Q: The target is a RelE/ParE family toxin from an Actinomadura type II toxin-antitoxin system: MPRSVRWLAAAWDQLQELPTEMFKDAQRVAGGLMADPCPQDAEPDPEIPDTFIIRTKLIVLFYRLSADEIDIAGVWPDS

The starting antibody Fv, numbered sequentially along each chain, is: VH: EVQLVQSGAEVKKPGASVKVSCKASGYTFTDYIMHWVRQAPGQGLEWMGRINTGLGETNYAQKFQGRVTMTRDTSISTAYMELSRLRSDDTAVYYCARSTLRYWGQGTLVTVSS VL: QSVLTQPPSVSEAPRQRVTISCSGSSSINGNSPVHWYQQLPGKAPKLLIYYNKERPAGVSDRFSGSKSGTSASLAISGLQSEDEADYYCAAQDLFLGKMVFGGGTKLTVL

A model of the two together, with the target as the first chain:
Amino acid sequence: MPRSVRWLAAAWDQLQELPTEMFKDAQRVAGGLMADPCPQDAEPDPEIPDTFIIRTKLIVLFYRLSADEIDIAGVWPDS
Amino acid sequence: EVQLVQSGAEVKKPGASVKVSCKASGYTFTDYIMHWVRQAPGQGLEWMGRINTGLGETNYAQKFQGRVTMTRDTSISTAYMELSRLRSDDTAVYYCARSTLRYWGQGTLVTVSS
Amino acid sequence: QSVLTQPPSVSEAPRQRVTISCSGSSSINGNSPVHWYQQLPGKAPKLLIYYNKERPAGVSDRFSGSKSGTSASLAISGLQSEDEADYYCAAQDLFLGKMVFGGGTKLTVL
Repeated sequence: MPRSVRWLAAAWDQLQELPTEMFKDAQRVAGGLMADPCPQDAEPDPEIPDTFIIRTKLIVLFYRLSADEIDIAGVWPDS
Repeated sequence: EVQLVQSGAEVKKPGASVKVSCKASGYTFTDYIMHWVRQAPGQGLEWMGRINTGLGETNYAQKFQGRVTMTRDTSISTAYMELSRLRSDDTAVYYCARSTLRYWGQGTLVTVSS
Repeated sequence: QSVLTQPPSVSEAPRQRVTISCSGSSSINGNSPVHWYQQLPGKAPKLLIYYNKERPAGVSDRFSGSKSGTSASLAISGLQSEDEADYYCAAQDLFLGKMVFGGGTKLTVL
């Protein structure tokens, strides 16, 4: 079954502050994780298990993967 | 222009409660989390908690769990922070701040004196 | 408890450069971005730097931020007397959604 995507409190807060193009990019990345939870550009966090970082041209997105959930834990500008 | 305007200064006795308001303007109130931060005289900044203004969901610092209640009234774009069982060491300036703490209210001095 | 450690005070001569350090603990993952605030006496804090290095509109380029691992720095060049203030770093615990402030650094311009 596909996992659900959940925006954790810090990530939700950060998303609200993003400029429009970064906001759209964040939603695109998060939505894509439902279909592919481990895309090629996801780098595992060296310290926290089951946690990954995606860097686009616009943003950094930080998420945790479990059996049922994709938890978006952070999102901020990458420049 | 984003503005956060807080209620006026309060003088309280130990054991009482205080409720500070923060009226927001210049943006869609329910789209952004509101934080509460306090600062005792001569001391640093201390995060008390935050409220999701759309959903009403809260997250409090452990130190204040059981004494603080954060609420909001979406019809008037106003957040509230209530602190109960006040002690003299609760004397501080209390701030509301939006989201990543980019916009701050002017602060509300609460003095707790015996 | 998560802690961000700052020196209690720093001082430097006018027109010189100073740095203020901010060291994270293991409970604030090394990925959490750091924000910096200036607080002038009697005023609310003002955002100086967000997401490690970004300056909001209206903040002088004399202020810069950087981060390497769990250590962040605020640098102030061309020091002026109006830079005398308290400076705070802050970061979120990304999974708990809780903000953590450093203890603050008092800057004196001698």

A: Every structure and outcome here is a computed prediction, with no laboratory measurement behind it.

Q: Light P33, in CDR-L1, rests against target W76. Is light P33I good or bad for binding?

A: Bad, by the prediction, so proline stays. No reliable pose emerges for this candidate. Proline's rigid ring may both fit against the tryptophan and hold the loop in shape.

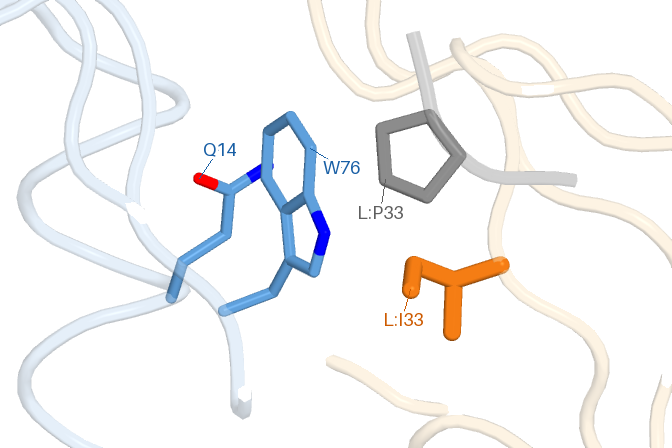
Light P33I beside target Q14 and W76, with the old side chain gray, the new one orange and target residues blue. These views use one predicted model apiece and draw its polar contacts as dashes; a bond that most other predictions lack is treated as absent in the text.

Q: Light K53, in CDR-L2, hydrogen-bonds to the backbone of target S79. Does light K53R make a better binder?

A: No, it is predicted to be about the same, and lysine stays. Arginine also hydrogen-bonds to S79, so one long, positive side chain seems to stand in for the other.

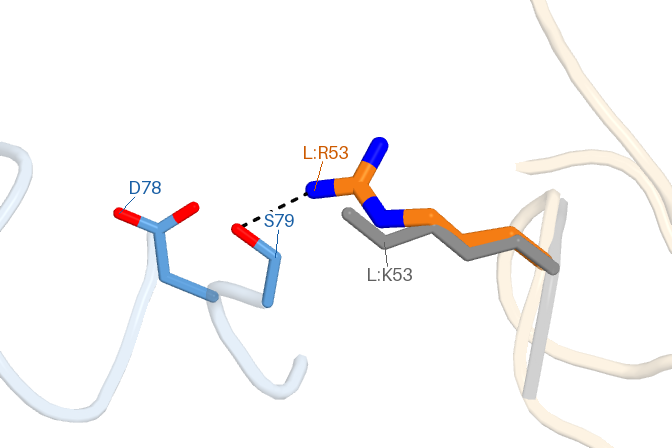
Light K53R beside target D78 and S79.

Q: Heavy S99, in CDR-H3, hydrogen-bonds to target D13 and E17. Light F95, in CDR-L3, lies against target F62, R64 and A73. Is heavy S99A with light F95A a gain-of-binding variant?

A: No, it is predicted to lose a great deal, and both mutations are dropped. The complex cannot be modelled with confidence. A hydroxyl and an aromatic ring disappear together, so either loss could be responsible.

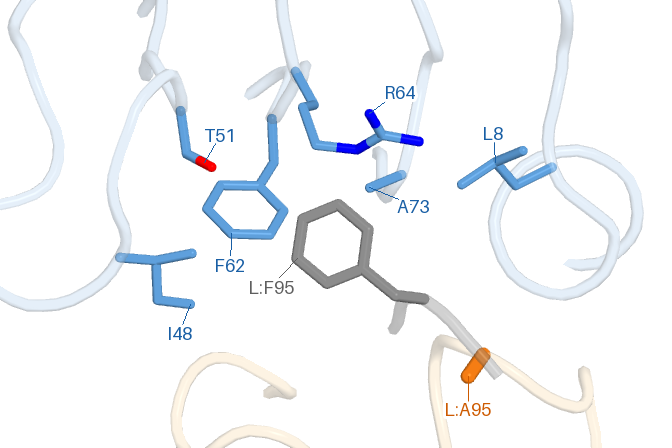
Light F95A among target L8, I48, T51, F62, R64 and A73.

Q: Heavy I33, in CDR-H1, presses against D13 on the target's helix. Is heavy I33Q likely to make the antibody stickier?

A: Yes, it is predicted to be much stickier, and it becomes the working design. Glutamine hydrogen-bonds to target D13 and the backbone of A9, while packing against W12 and D13. Heavy R50 also gains contact with target A9, and heavy Y32 with target E17. An amide probably suits the acidic D13 better than a hydrocarbon does.

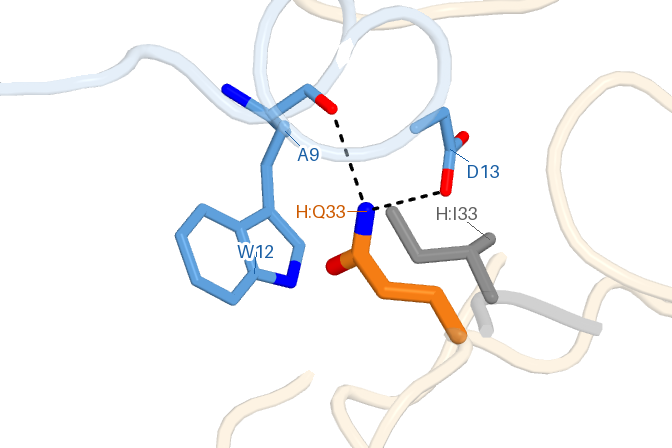
Heavy I33Q beside target A9, W12 and D13.

Q: With heavy Q33 bonded to target A9 and D13, would heavy Q33M make the complex more or less stable?

A: Less stable in the model, so glutamine stays. Methionine covers target A9, W12 and D13 but loses the hydrogen bonds. Since the side chains are similar in length, this suggests that glutamine's polar tip matters beyond filling space.

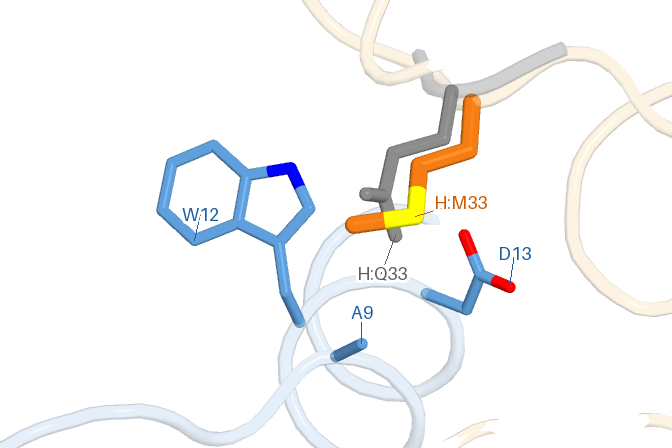
Heavy Q33M beside target A9, W12 and D13.

Q: Light F95 sits on F62, R64 and A73 in the target's strands. Does light F95Y bind less well than the working design?

A: Yes, far less well by the prediction, and it is set aside. There is no dependable pose to inspect. The only addition is a hydroxyl, which may be hard to accommodate on this largely nonpolar patch.

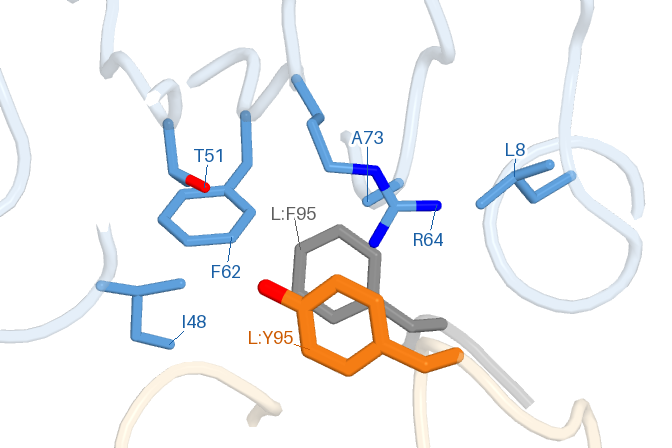
Light F95Y among target L8, I48, T51, F62, R64 and A73.

Q: In CDR-H3, heavy T100 lies against target D13, Q14 and E17, while heavy R102 grazes E17. Is heavy T100Y with R102N good or bad for binding?

A: The prediction is very bad, and neither is kept. The binding arrangement becomes uncertain. Tyrosine may crowd the helix, or losing a positive charge near E17 may hurt, but this candidate cannot separate the two.

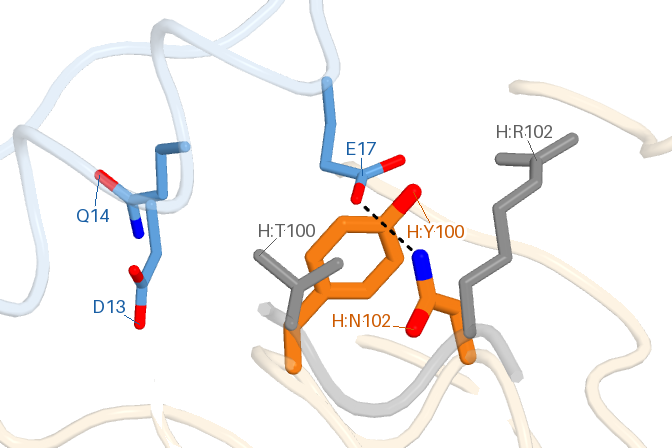
Heavy T100Y and R102N beside target D13, Q14 and E17.

Q: Does heavy T100L, at that same contact with target D13, Q14 and E17, make a better binder?

A: Yes, the prediction improves, and leucine joins the working design. It touches the same residues, perhaps fitting more snugly against their carbon portions. Neighboring contacts shift too: heavy R102 settles against target E17 and the heavy D31 backbone bonds to target W12, while heavy S99 loses a hydrogen bond to the target D13 backbone.

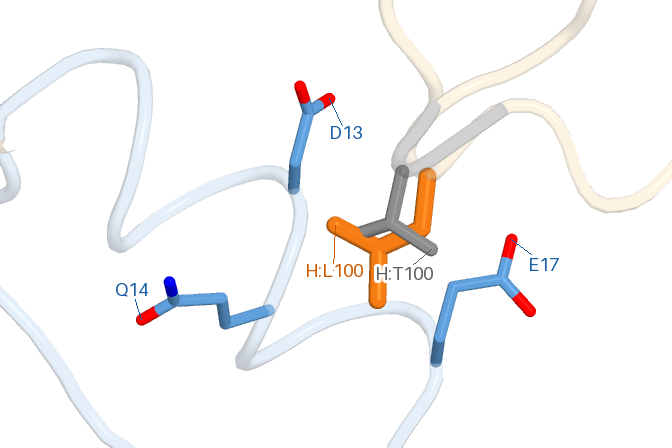
Heavy T100L beside target D13, Q14 and E17.

Q: Light N29, in CDR-L1, only brushes target I48. Light Y51, in CDR-L2, contacts target Q14, L18, W76 and P77, and hydrogen-bonds to the Q14 backbone. Is light N29H with Y51F a gain-of-binding variant?

A: Yes, it is predicted to gain binding, and both enter the working design. Histidine packs against target D45, I48 and F62, and hydrogen-bonds to D45 in place of light N31. Phenylalanine gives up the hydrogen bond but keeps the packing and adds target E17. Either ring's fit could explain the gain.

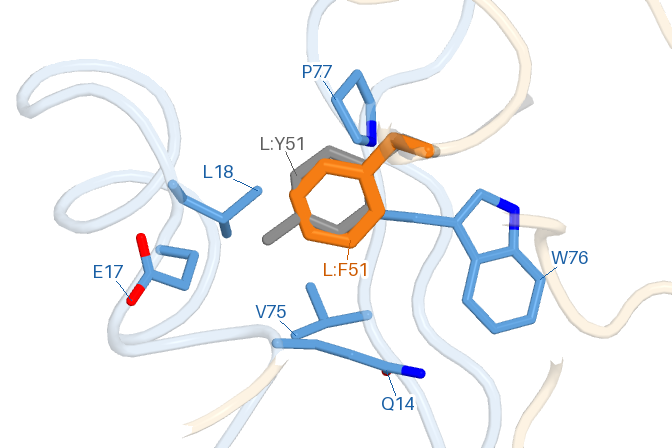
Light Y51F among target Q14, E17, L18, V75, W76 and P77.

Q: Heavy H35, in CDR-H1, hydrogen-bonds to target D13, and light F51 touches target Q14, E17, L18, W76 and P77. Is heavy H35Y with light F51W likely to be stickier?

A: No, it is predicted to be far less sticky, and both are discarded. The new residues keep those partners, but heavy D31 loses its backbone bonds to target W12 and Q16, and heavy Q33 loses contact with W12. One or both larger rings may nudge CDR-H1 off the helix.

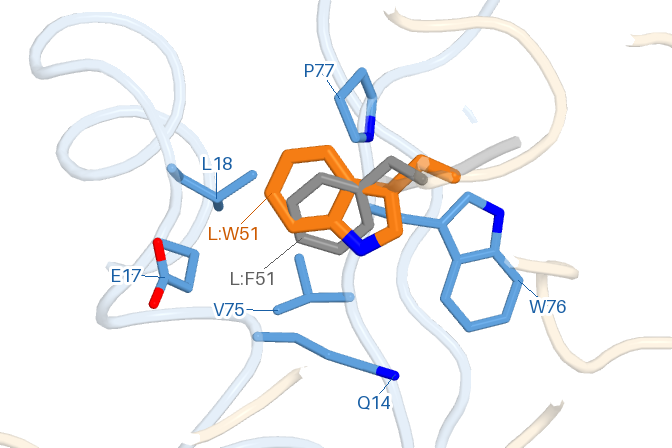
Light F51W among target Q14, E17, L18, V75, W76 and P77.

Q: Light F51 spans that patch from target Q14 to W76, and light K53 now leans on target S79. Would light F51Y with K53N make the complex more or less stable?

A: Less stable, as modelled, so neither is carried forward. Tyrosine regains the bond to the target Q14 backbone but loses contact with E17, and asparagine hydrogen-bonds to target S79. Added hydrogen bonds do not guarantee improvement, though which mutation costs more is unresolved.

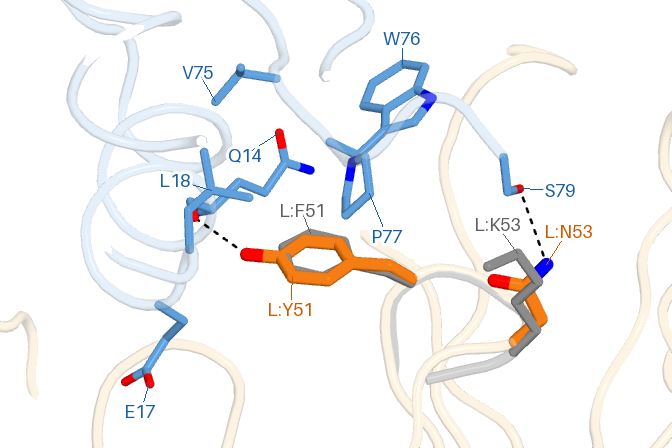
Light F51Y and K53N with target Q14, E17, L18, V75, W76, P77 and S79.

Q: Heavy D31, in CDR-H1, hydrogen-bonds through its backbone to target W12 and Q16. Does heavy D31Y bind less well than the working design?

A: No, it is predicted to bind about as well, and aspartate remains. Tyrosine makes the same backbone bonds, which probably explains why such a different side chain matters so little.

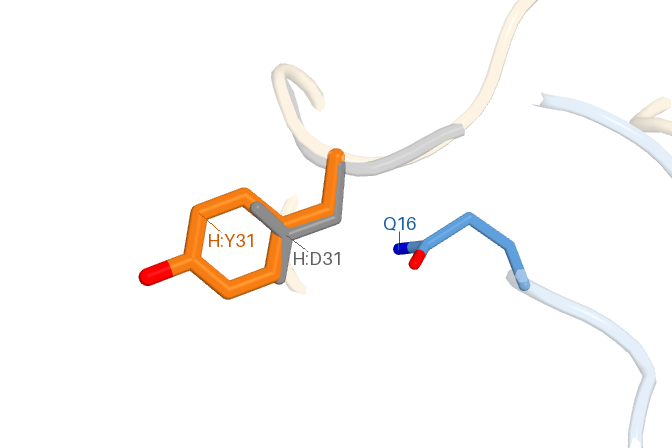
Heavy D31Y beside target Q16.

Q: Heavy L100 packs against target D13, Q14 and E17. Is heavy L100R good or bad for binding?

A: Very bad, according to the prediction, so leucine stays. Arginine forms a salt bridge with target E17 but no longer packs against D13 or Q14, and heavy D31 and Y32 lose their contacts with target Q16. Even among acidic residues, fit appears to outweigh an extra positive charge here.

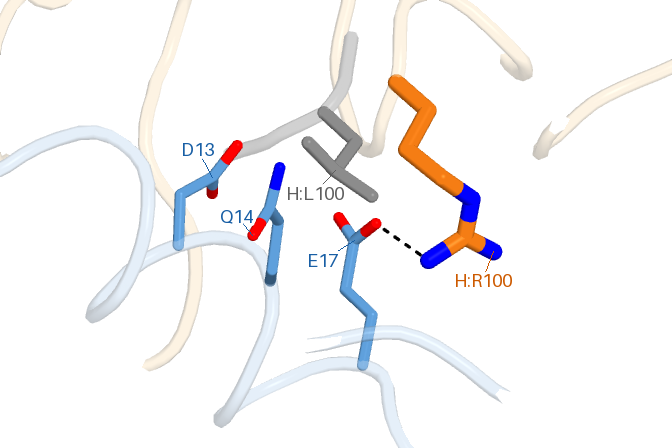
Heavy L100R beside target D13, Q14 and E17.

Q: Heavy L100 and light F51 both touch target Q14 and E17. Does heavy L100S with light F51Y make a better binder?

A: No, a much worse one is predicted, and the working design is unchanged. Serine hardly reaches target D13, Q14 and E17, while tyrosine lacks phenylalanine's packing against E17 and L18. Thinner coverage of the helix is a plausible cause, with either mutation contributing.

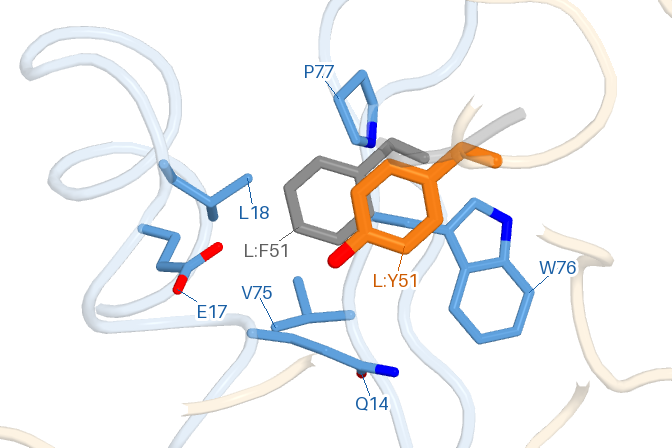
Light F51Y among target Q14, E17, L18, V75, W76 and P77.

Q: Light E54, in CDR-L2, has only glancing contact with target P77. Is light E54L a gain-of-binding variant?

A: No, predicted binding is essentially neutral, and glutamate stays. Leucine reaches target P19, while light F51 loses contact with target E17. These changes may cancel, or the position may be too peripheral to matter.

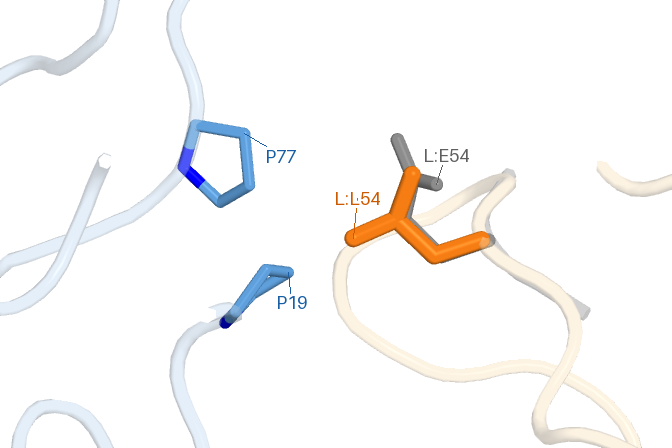
Light E54L beside target P19 and P77.

Q: Heavy Y32, in CDR-H1, rests on target Q16. Is heavy Y32H likely to make the antibody stickier?

A: No, predicted stickiness is about the same, so tyrosine is retained. Histidine also rests on Q16, although the heavy D31 backbone loses its bond to that residue. Either ring seems adequate.

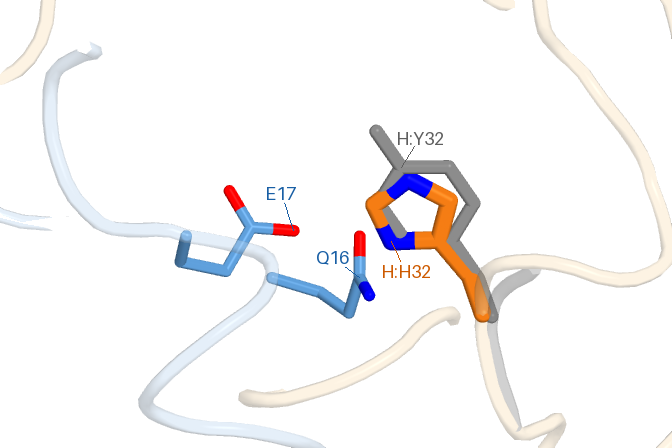
Heavy Y32H beside target Q16 and E17.

Q: In the current working design, light F95 contacts target I48, F62, R64 and A73. Would light F95Y make this complex more or less stable?

A: Less stable in the prediction, so phenylalanine stays. Tyrosine keeps only its packing against target I48, and light L94 loses target F62. The hydroxyl probably prevents the ring from seating on the strands, consistent with the earlier tyrosine candidate.

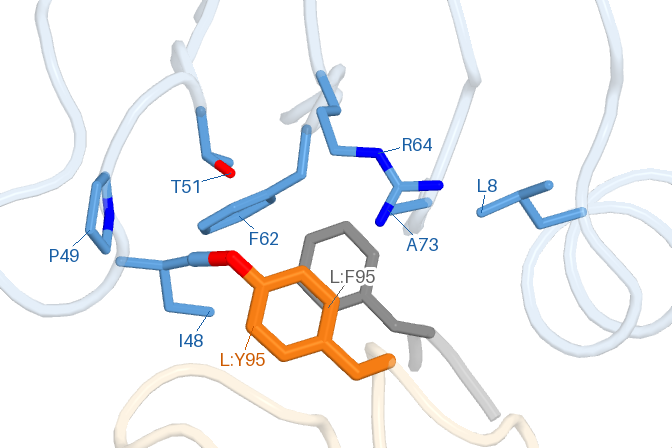
Light F95Y among target L8, I48, P49, T51, F62, R64 and A73.

Q: Heavy R50, in CDR-H2, touches target A9, and light L94, in CDR-L3, covers target F62, A73 and W76. Does heavy R50Y with light L94T bind less well than the working design?

A: Yes, far less well as computed, and both are rejected. Tyrosine still touches target A9, but threonine no longer packs against target W76, and light Q92 loses its hydrogen bond to target Q14. Reduced hydrophobic coverage could explain this, though replacing the arginine may also contribute.

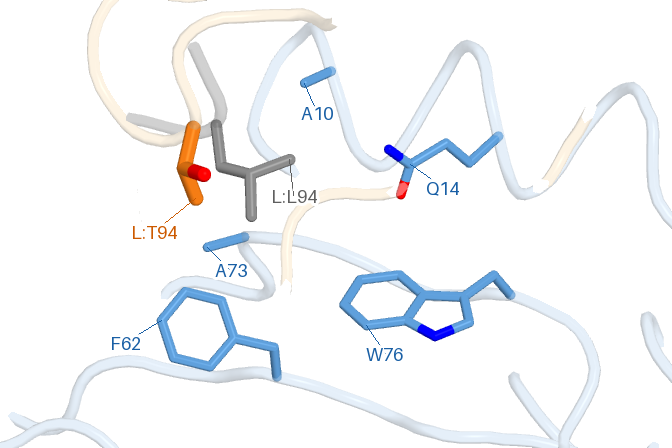
Light L94T among target A10, Q14, F62, A73 and W76.

Q: Which design comes out best?

A: The one carrying heavy I33Q and T100L with light N29H and Y51F. It has a confidently modelled interface and is predicted to bind far better than the start.

Its sequence is: VH: EVQLVQSGAEVKKPGASVKVSCKASGYTFTDYQMHWVRQAPGQGLEWMGRINTGLGETNYAQKFQGRVTMTRDTSISTAYMELSRLRSDDTAVYYCARSLLRYWGQGTLVTVSS VL: QSVLTQPPSVSEAPRQRVTISCSGSSSIHGNSPVHWYQQLPGKAPKLLIYFNKERPAGVSDRFSGSKSGTSASLAISGLQSEDEADYYCAAQDLFLGKMVFGGGTKLTVL

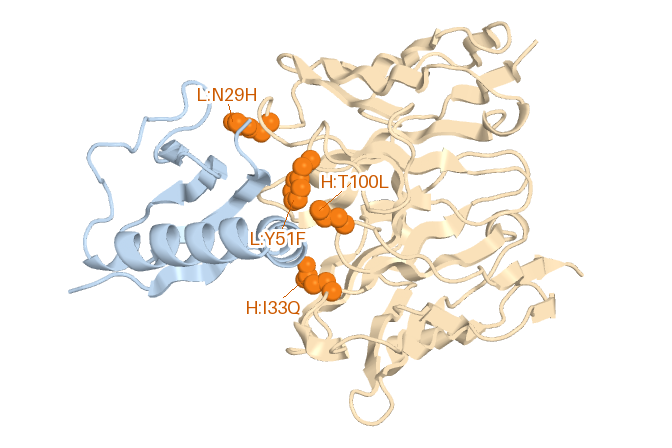
The whole final complex, with the target pale blue, the binder pale orange and side chains that differ from the start as orange spheres.

Q: What does this target want from a binder?

A: Along the target's helix, the predictions favor polar partners combined with close packing. Heavy Q33 and H35 hydrogen-bond to target D13, heavy R98 and R102 form salt bridges with target E17, and light Q92 bonds to target Q14. Heavy 33 does best with an amide, and heavy 100 with a medium-sized hydrophobic side chain, leucine.

Around target F62, A73 and W76, they favor nonpolar contacts from light P33, L94 and F95. Light H29 reaching target D45 and light F51 bridging the helix and W76 are favored as a pair. Heavy 31 and 32 and light 53 and 54 tolerate the single mutations tried.

The predictions argue against isoleucine or methionine at heavy 33, arginine at heavy 100, isoleucine at light 33 and tyrosine at light 95. With less certainty, since those mutations come in pairs, they also discourage larger rings at heavy 35, heavy 100 and light 51, and smaller side chains at heavy 99, heavy 100, light 94 and light 95.